# Swap by swap: a minibinder against echicetin subunit alpha

The target is snaclec echicetin subunit alpha from Echis carinatus sochureki.

Target sequence: DQDCLSGWSFYEGHCYQLFRLKTWDEAEKYCNQWDGGHLVSIESNAKAEFVAQLISRKLPKSAIEDRVWIGLRDRSKREQCGHLWTDNSFVHYEHVVPPTKCFVLERQTEFRKWIAVNCEFKFPFVCKAKIPR

Starting binder: SLEKELLKALSEFKSYLKKEYPEAYEKVKDIKSHSEIKKFMKKNGFSAGFGENPEYSDEDAVALIENALLLFLQNFIAENQ

Every structure and binding effect here is computed, not measured.

## Step 1: G49D and Q74E

Binder loop residue Gly49 grazes the target's Ile64, while Gln74, in helix 4, hydrogen-bonds to target Asn118 and rests on Phe121. Per the model, binding moves upward, and this design becomes the incumbent. Asp49 makes no lasting contact, but Glu74 keeps both partners and adds packing against Asn118, and binder Ser47 picks up target Ile64. The closer fit may help, though neither swap is tested alone.

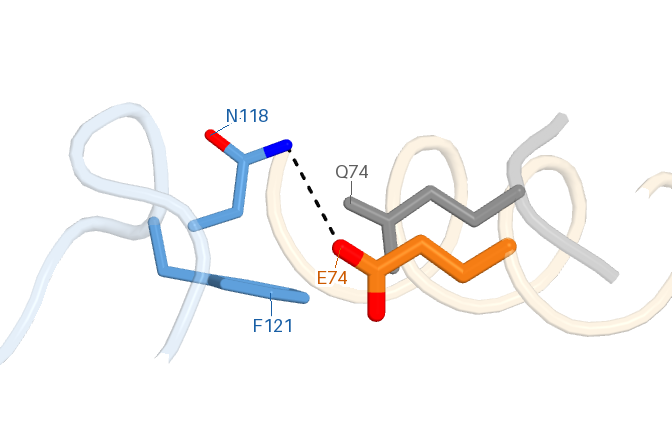
Q74E beside target Asn118 and Phe121, with the old side chain gray, the new one orange and target residues blue. The close-ups each come from a single predicted structure, whose polar contacts are dashed; the text follows the consensus of the predictions, so the two can differ.

## Step 2: D30G, S33T and L71S

Binder loop residues Asp30 and Ser33 have no steady partners; Leu71, in helix 4, lies against target Phe121. With these swaps, the predicted hold tightens, and all three carry forward. Gly30 and Thr33 stay off the interface, Ser71 still touches Phe121, and binder Phe46 now packs on target Arg67 and Phe121. The smaller serine may make room for that ring, but the credit is shared.

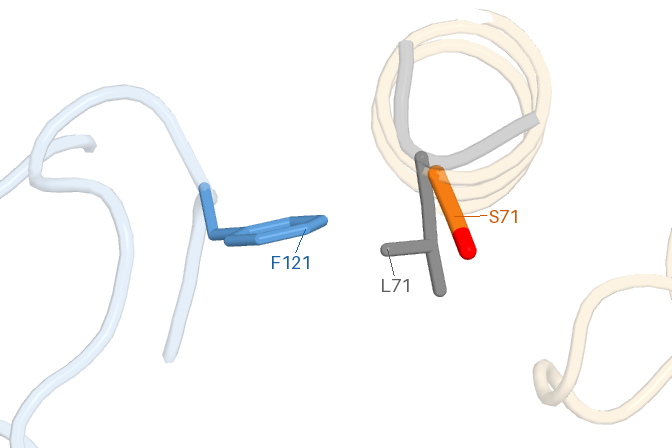
L71S near target Phe121, with the old binder laid onto the new pose.

## Step 3: F46I, Y56H and E66R

In the binder's loop, Phe46 contacts target Arg67 and Phe121, and Tyr56 contacts Arg20 and Ile64, hydrogen-bonding to the latter's backbone. Binder Glu66 forms a salt bridge with target Lys122. Once the swaps are in, the modelled interaction weakens sharply. Ile46 only brushes target Ile64 and Glu65, His56 keeps just the Ile64 packing, and Arg66 puts positive charge beside Lys122. Any of these could hurt.

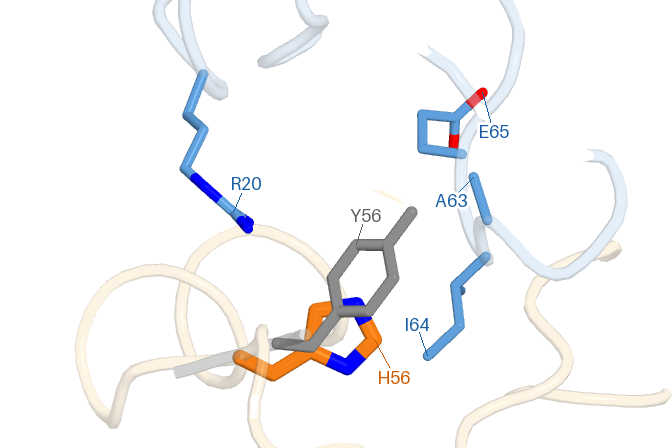
Y56H among target Arg20, Ala63, Ile64 and Glu65.

## Step 4: N67D

Binder Asn67, in helix 4, packs against target Phe121 and Lys122 and hydrogen-bonds to the Lys122 backbone. Predicted affinity decreases steeply, and the model cannot place the binder reliably. Aspartate is nearly the same shape, so the likely trouble is trading an amide, which can donate a hydrogen bond, for a charge that is costly to bury.

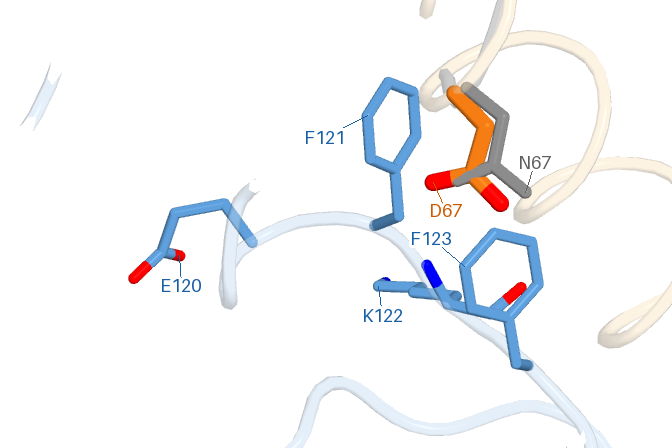
N67D laid onto the earlier pose, by target Glu120, Phe121, Lys122 and Phe123.

## Step 5: L69Q

Binder Leu69 sits in helix 4 without a steady target partner. The swap is predicted to enhance affinity and joins the incumbent. Gln69 has no partner either, but binder Leu70 gains target Asn118 while binder Tyr56 loses target Arg20. Any benefit is probably indirect, perhaps a small shift in how the helix sits.

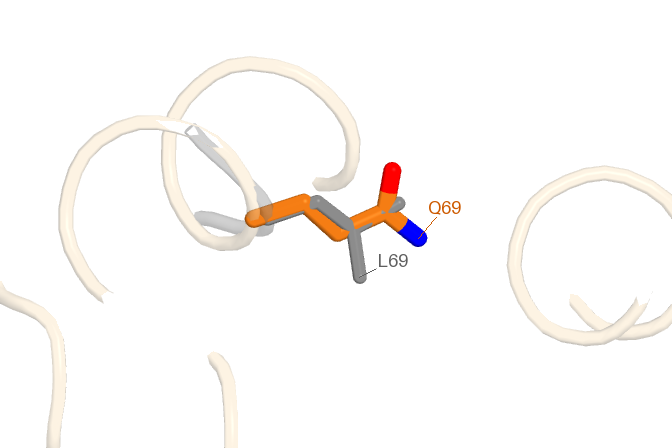
L69Q, with no target residue close enough to draw.

## Step 6: S57T

Binder loop residue Ser57 makes no lasting target contact. Modelled binding moves neither up nor down appreciably, so the incumbent stays. Thr57 just reaches target Arg20, apparently too lightly to matter.

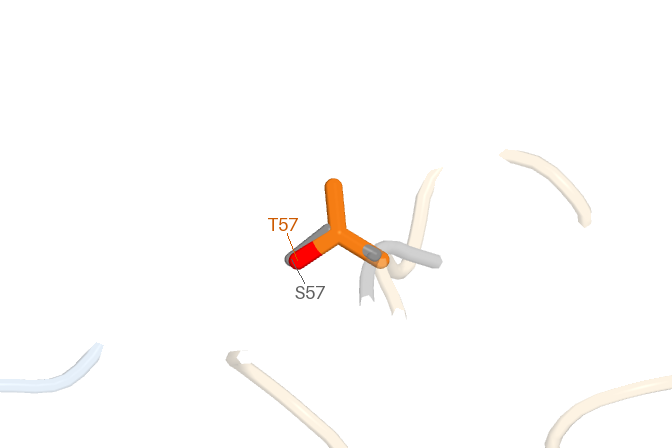
S57T, with no target residue near enough to show.

## Step 7: Y56Q and N67F

Binder Tyr56 rests on target Ile64, and binder Asn67 holds target Phe121 and Lys122. With both replaced, the predicted hold loosens drastically, leaving no trustworthy pose. Phenylalanine is bulky and its side chain cannot make asparagine's hydrogen bond, though losing the tyrosine ring may also contribute.

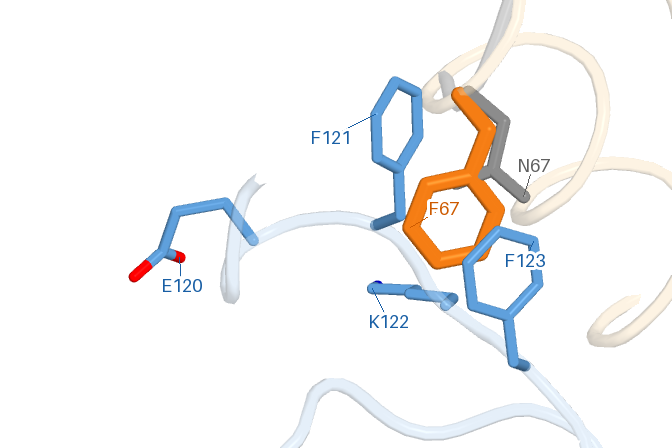
N67F laid onto the earlier pose, by target Glu120, Phe121, Lys122 and Phe123.

## Step 8: L64E

Binder Leu64, in helix 4, packs between target Leu21 and Ile64. Once glutamate is introduced, the modelled interaction weakens. Glu64 keeps Ile64 but loses Leu21. The binder's loop contacts also shift: Gly45 and Phe46 release target Arg67, while Phe50 gains target Ile64 and Tyr56 gains Glu65. A carboxylate probably suits this greasy patch poorly.

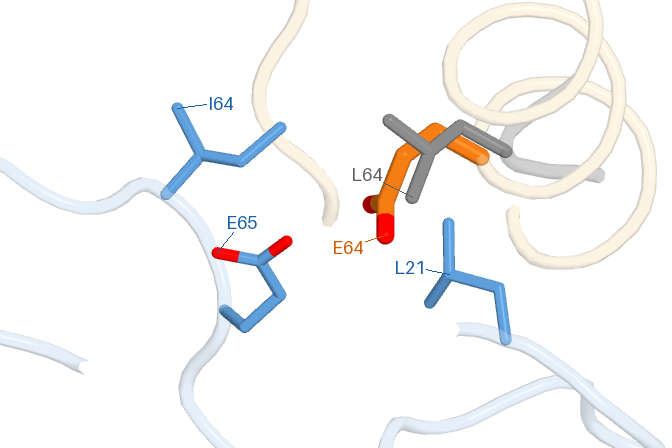
L64E near target Leu21, Ile64 and Glu65.

## Step 9: N67Q

This swap lengthens binder Asn67, the partner of target Phe121 and Lys122, by a methylene. Predicted affinity decreases sharply, with no dependable pose. The amide is retained, which suggests that its exact reach to the Lys122 backbone matters.

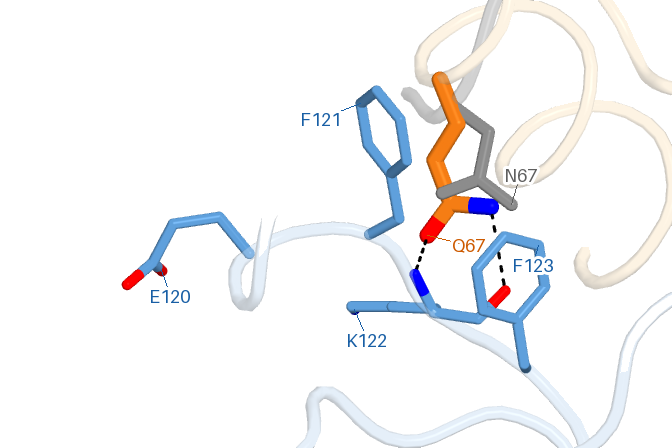
N67Q beside target Glu120, Phe121, Lys122 and Phe123.

## Step 10: Y56S and N67D

Binder Tyr56 covers target Ile64, while binder Asn67 bonds to the target's Lys122 backbone. The pair is predicted to reduce affinity greatly, and placement is again uncertain. N67D did this alone, so we learn little about Ser56.

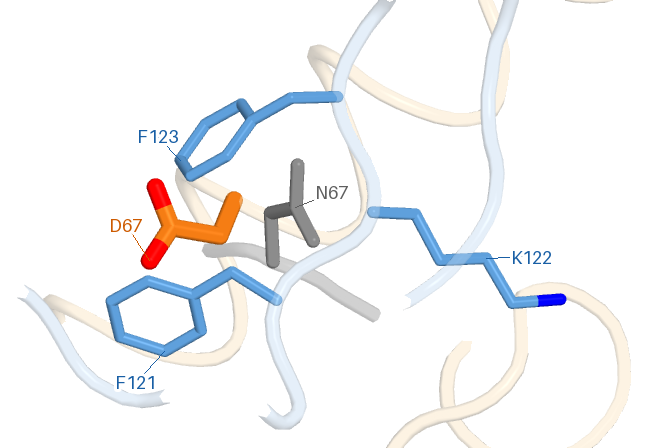
N67D beside target Phe121, Lys122 and Phe123.

## Step 11: F46K, L64E and N67S

Binder Phe46 now contacts target Arg67, Phe121 and Phe123; binder Leu64 meets Leu21 and Ile64, and Asn67 meets Phe121 and Lys122. Per the model, binding moves far downward, and no convincing complex emerges. L64E was already unfavorable, and lysine near target Arg67 could add repulsion, but the effects cannot be separated.

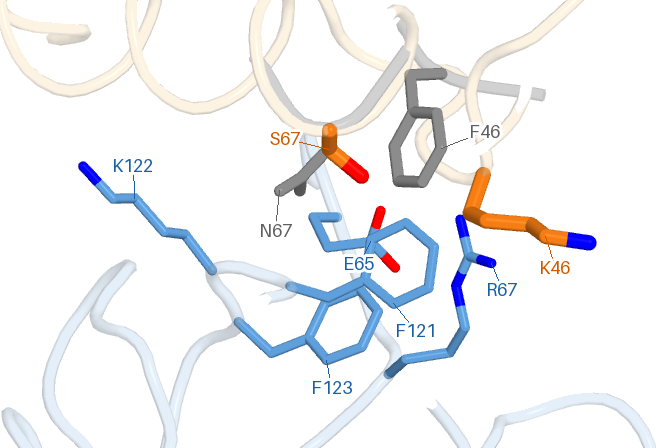
F46K and N67S laid onto the earlier pose, near target Glu65, Arg67, Phe121, Lys122 and Phe123.

## Step 12: S47Y, N67S and I77Q

Binder Ser47 touches target Ile64, binder Asn67 engages target Phe121 and Lys122, and Ile77, in helix 4, has no steady partner. With these swaps, the predicted hold loosens greatly. Tyr47 keeps Ile64 and Gln77 stays uninvolved. Ser67 retains Phe121 and the backbone hydrogen bond but stops packing on Lys122. Binder Leu70 loses target Asn118, while binder Phe50 gains target Ile64. The hydrogen bond alone may not suffice, although Tyr47 or Gln77 could share the blame.

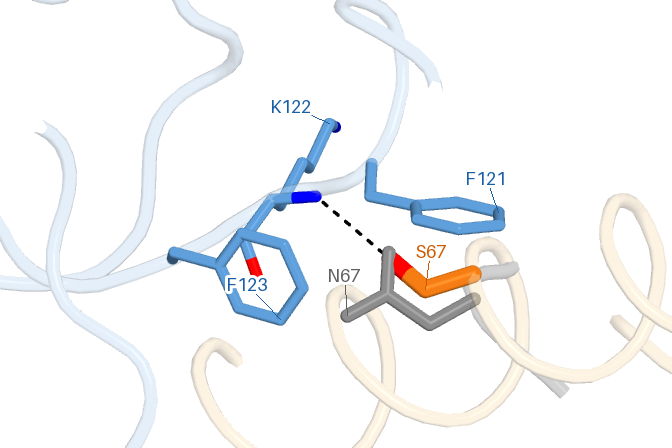
N67S beside target Phe121, Lys122 and Phe123.

## Step 13: F46L, S47F and L70M

Binder Phe46 meets target Arg67, Phe121 and Phe123, and Ser47 meets Ile64. Binder Leu70, in helix 4, spans target Asn118, Glu120 and Phe121. Once all three change, the modelled interaction weakens greatly. Every replacement keeps its partners, Phe47 adds target Glu65, and binder Glu74 regains Phe121. Binder Gly45 loses its backbone hydrogen bond to target Arg67, but the contacts hardly explain so large a drop.

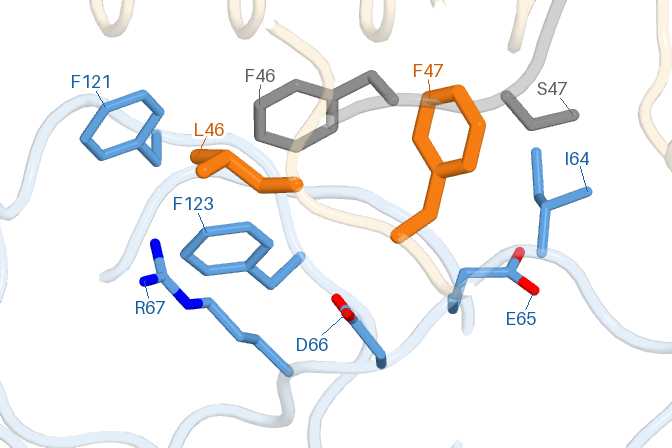
F46L and S47F near target Ile64, Glu65, Arg67, Phe121 and Phe123, with the old binder laid onto the new pose.

## Step 14: D60L

Binder Asp60, in helix 4, forms a salt bridge with target Arg20 and touches Leu21. Predicted affinity decreases. Leu60 keeps Leu21 and reaches target Glu65, but the bridge is gone and binder Asn67 stops packing on target Lys122. Hydrophobic contact apparently cannot replace the charge pair.

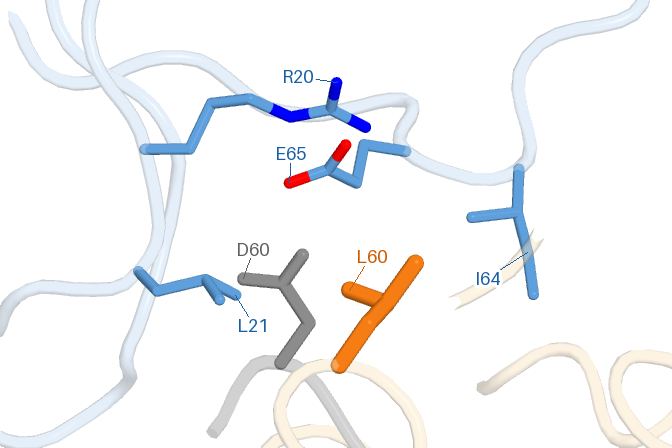
D60L among target Arg20, Leu21, Ile64 and Glu65.

## Step 15: N67V

Valine replaces binder Asn67 at its site against target Phe121 and Lys122. This is predicted to reduce affinity severely, with no reliable docking. Valine's side chain cannot hydrogen-bond, and its branching probably fits both the site and the helix poorly.

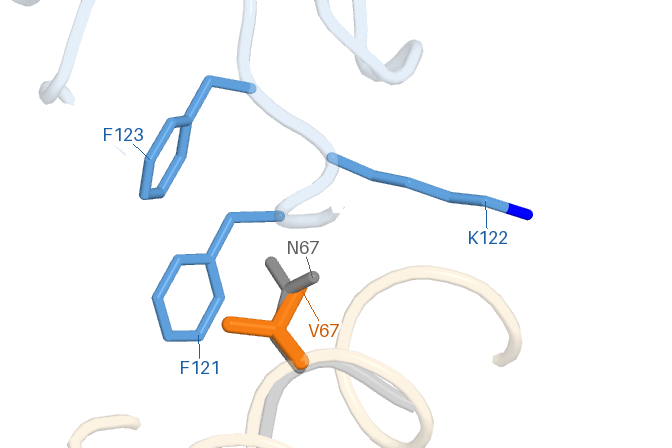
N67V laid onto the earlier pose, by target Phe121, Lys122 and Phe123.

## Step 16: L70S and Q81Y

Binder Leu70 covers target Asn118, Glu120 and Phe121; the terminal Gln81 has no steady partner. Modelled binding moves steeply downward. Ser70 keeps only Phe121, and Tyr81 remains unengaged. In the binder's loop, Ser47 loses target Ile64, Phe50 gains it, and Tyr56 reaches target Ala63. Lost packing at position 70 is the likelier cause, though it is not isolated.

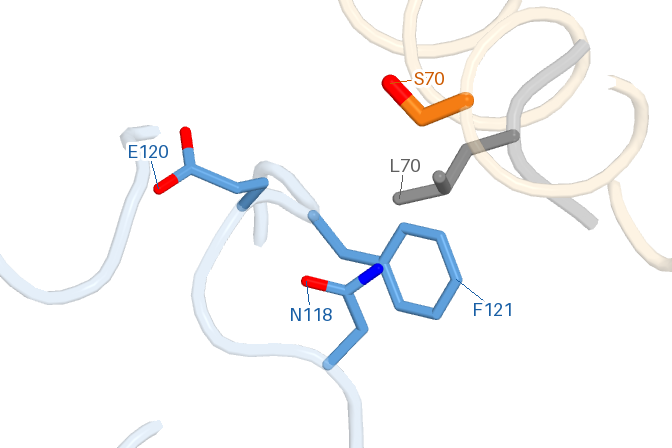
L70S near target Asn118, Glu120 and Phe121.

## Step 17: I77V

Binder Ile77 has no lasting target contact. With valine there, the predicted hold stays about the same, and the incumbent remains. Val77 also finds no partner, so the missing methyl probably matters little. Binder Phe50 gains target Ile64 without evident benefit.

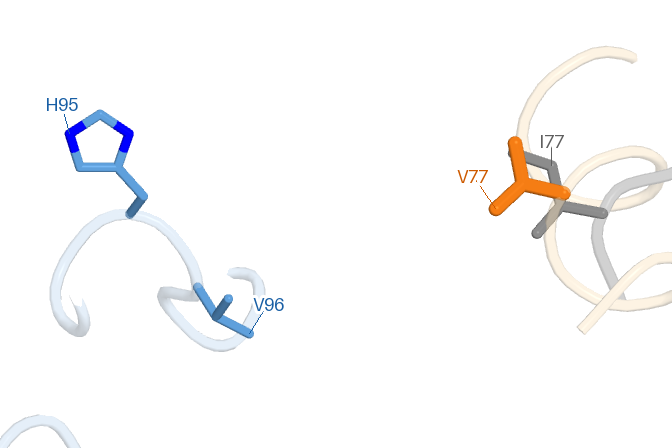
I77V with target His95 and Val96.

## Step 18: F46Y

This swap adds a hydroxyl to binder Phe46, which packs on target Arg67, Phe121 and Phe123. The modelled interaction weakens. Tyr46 only skims the phenylalanines and loses Arg67, as does binder Gly45. Binder Tyr56 gains target Arg20 and Glu65, apparently without compensating. The site may be too snug for the hydroxyl.

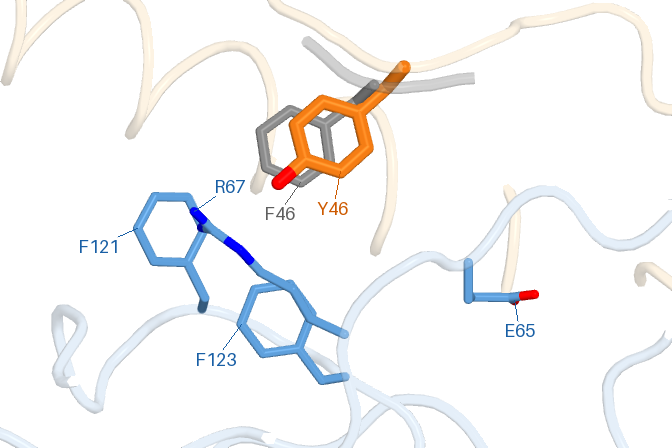
F46Y near target Glu65, Arg67, Phe121 and Phe123.

## The best design

The incumbent from step 5, carrying D30G, S33T, G49D, L69Q, L71S and Q74E, is best overall. It is predicted to bind far better than the start, with a confidently modelled interface.

Final binder: SLEKELLKALSEFKSYLKKEYPEAYEKVKGIKTHSEIKKFMKKNGFSADFGENPEYSDEDAVALIENAQLSFLENFIAENQ

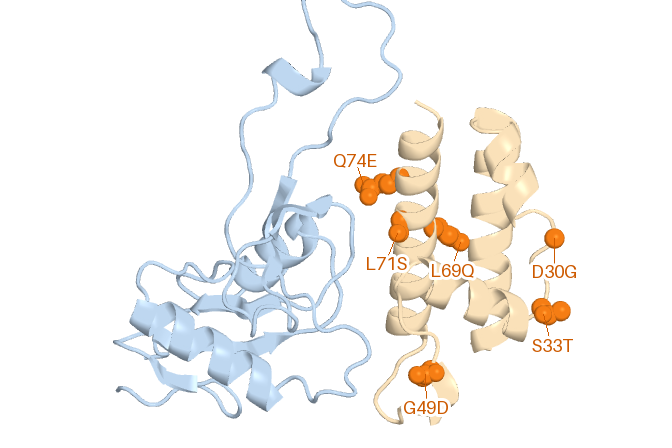
The final complex, target pale blue and binder pale orange, with side chains that differ from the start as orange spheres.

## What this target wants

The predictions favor a binder that lays helix 4 and a neighboring loop across the target's mostly loop-built site. Binder Asn67 looks least replaceable, probably because its short, neutral amide combines packing with a hydrogen bond to the target's Lys122 backbone.

For packing, they favor binder Phe46 against target Arg67, Phe121 and Phe123, and binder Leu64 against target Leu21 and Ile64. Binder Asp60 supplies an acid for target Arg20. Less certainly, since they only changed in combinations, keep binder Leu70 over target Asn118, Glu120 and Phe121, Tyr56 on Ile64, Glu66 opposite Lys122, Glu74 at Asn118, and small serines at 47 and 71.

Binder position 69 prefers glutamine to leucine in the model, while 57 and 77 tolerate conservative swaps. Avoid replacing the binder's Asn67, putting charge at 64, removing the acid at 60 or adding a hydroxyl at 46, and be wary of loop changes that cost Gly45 its backbone bond to target Arg67.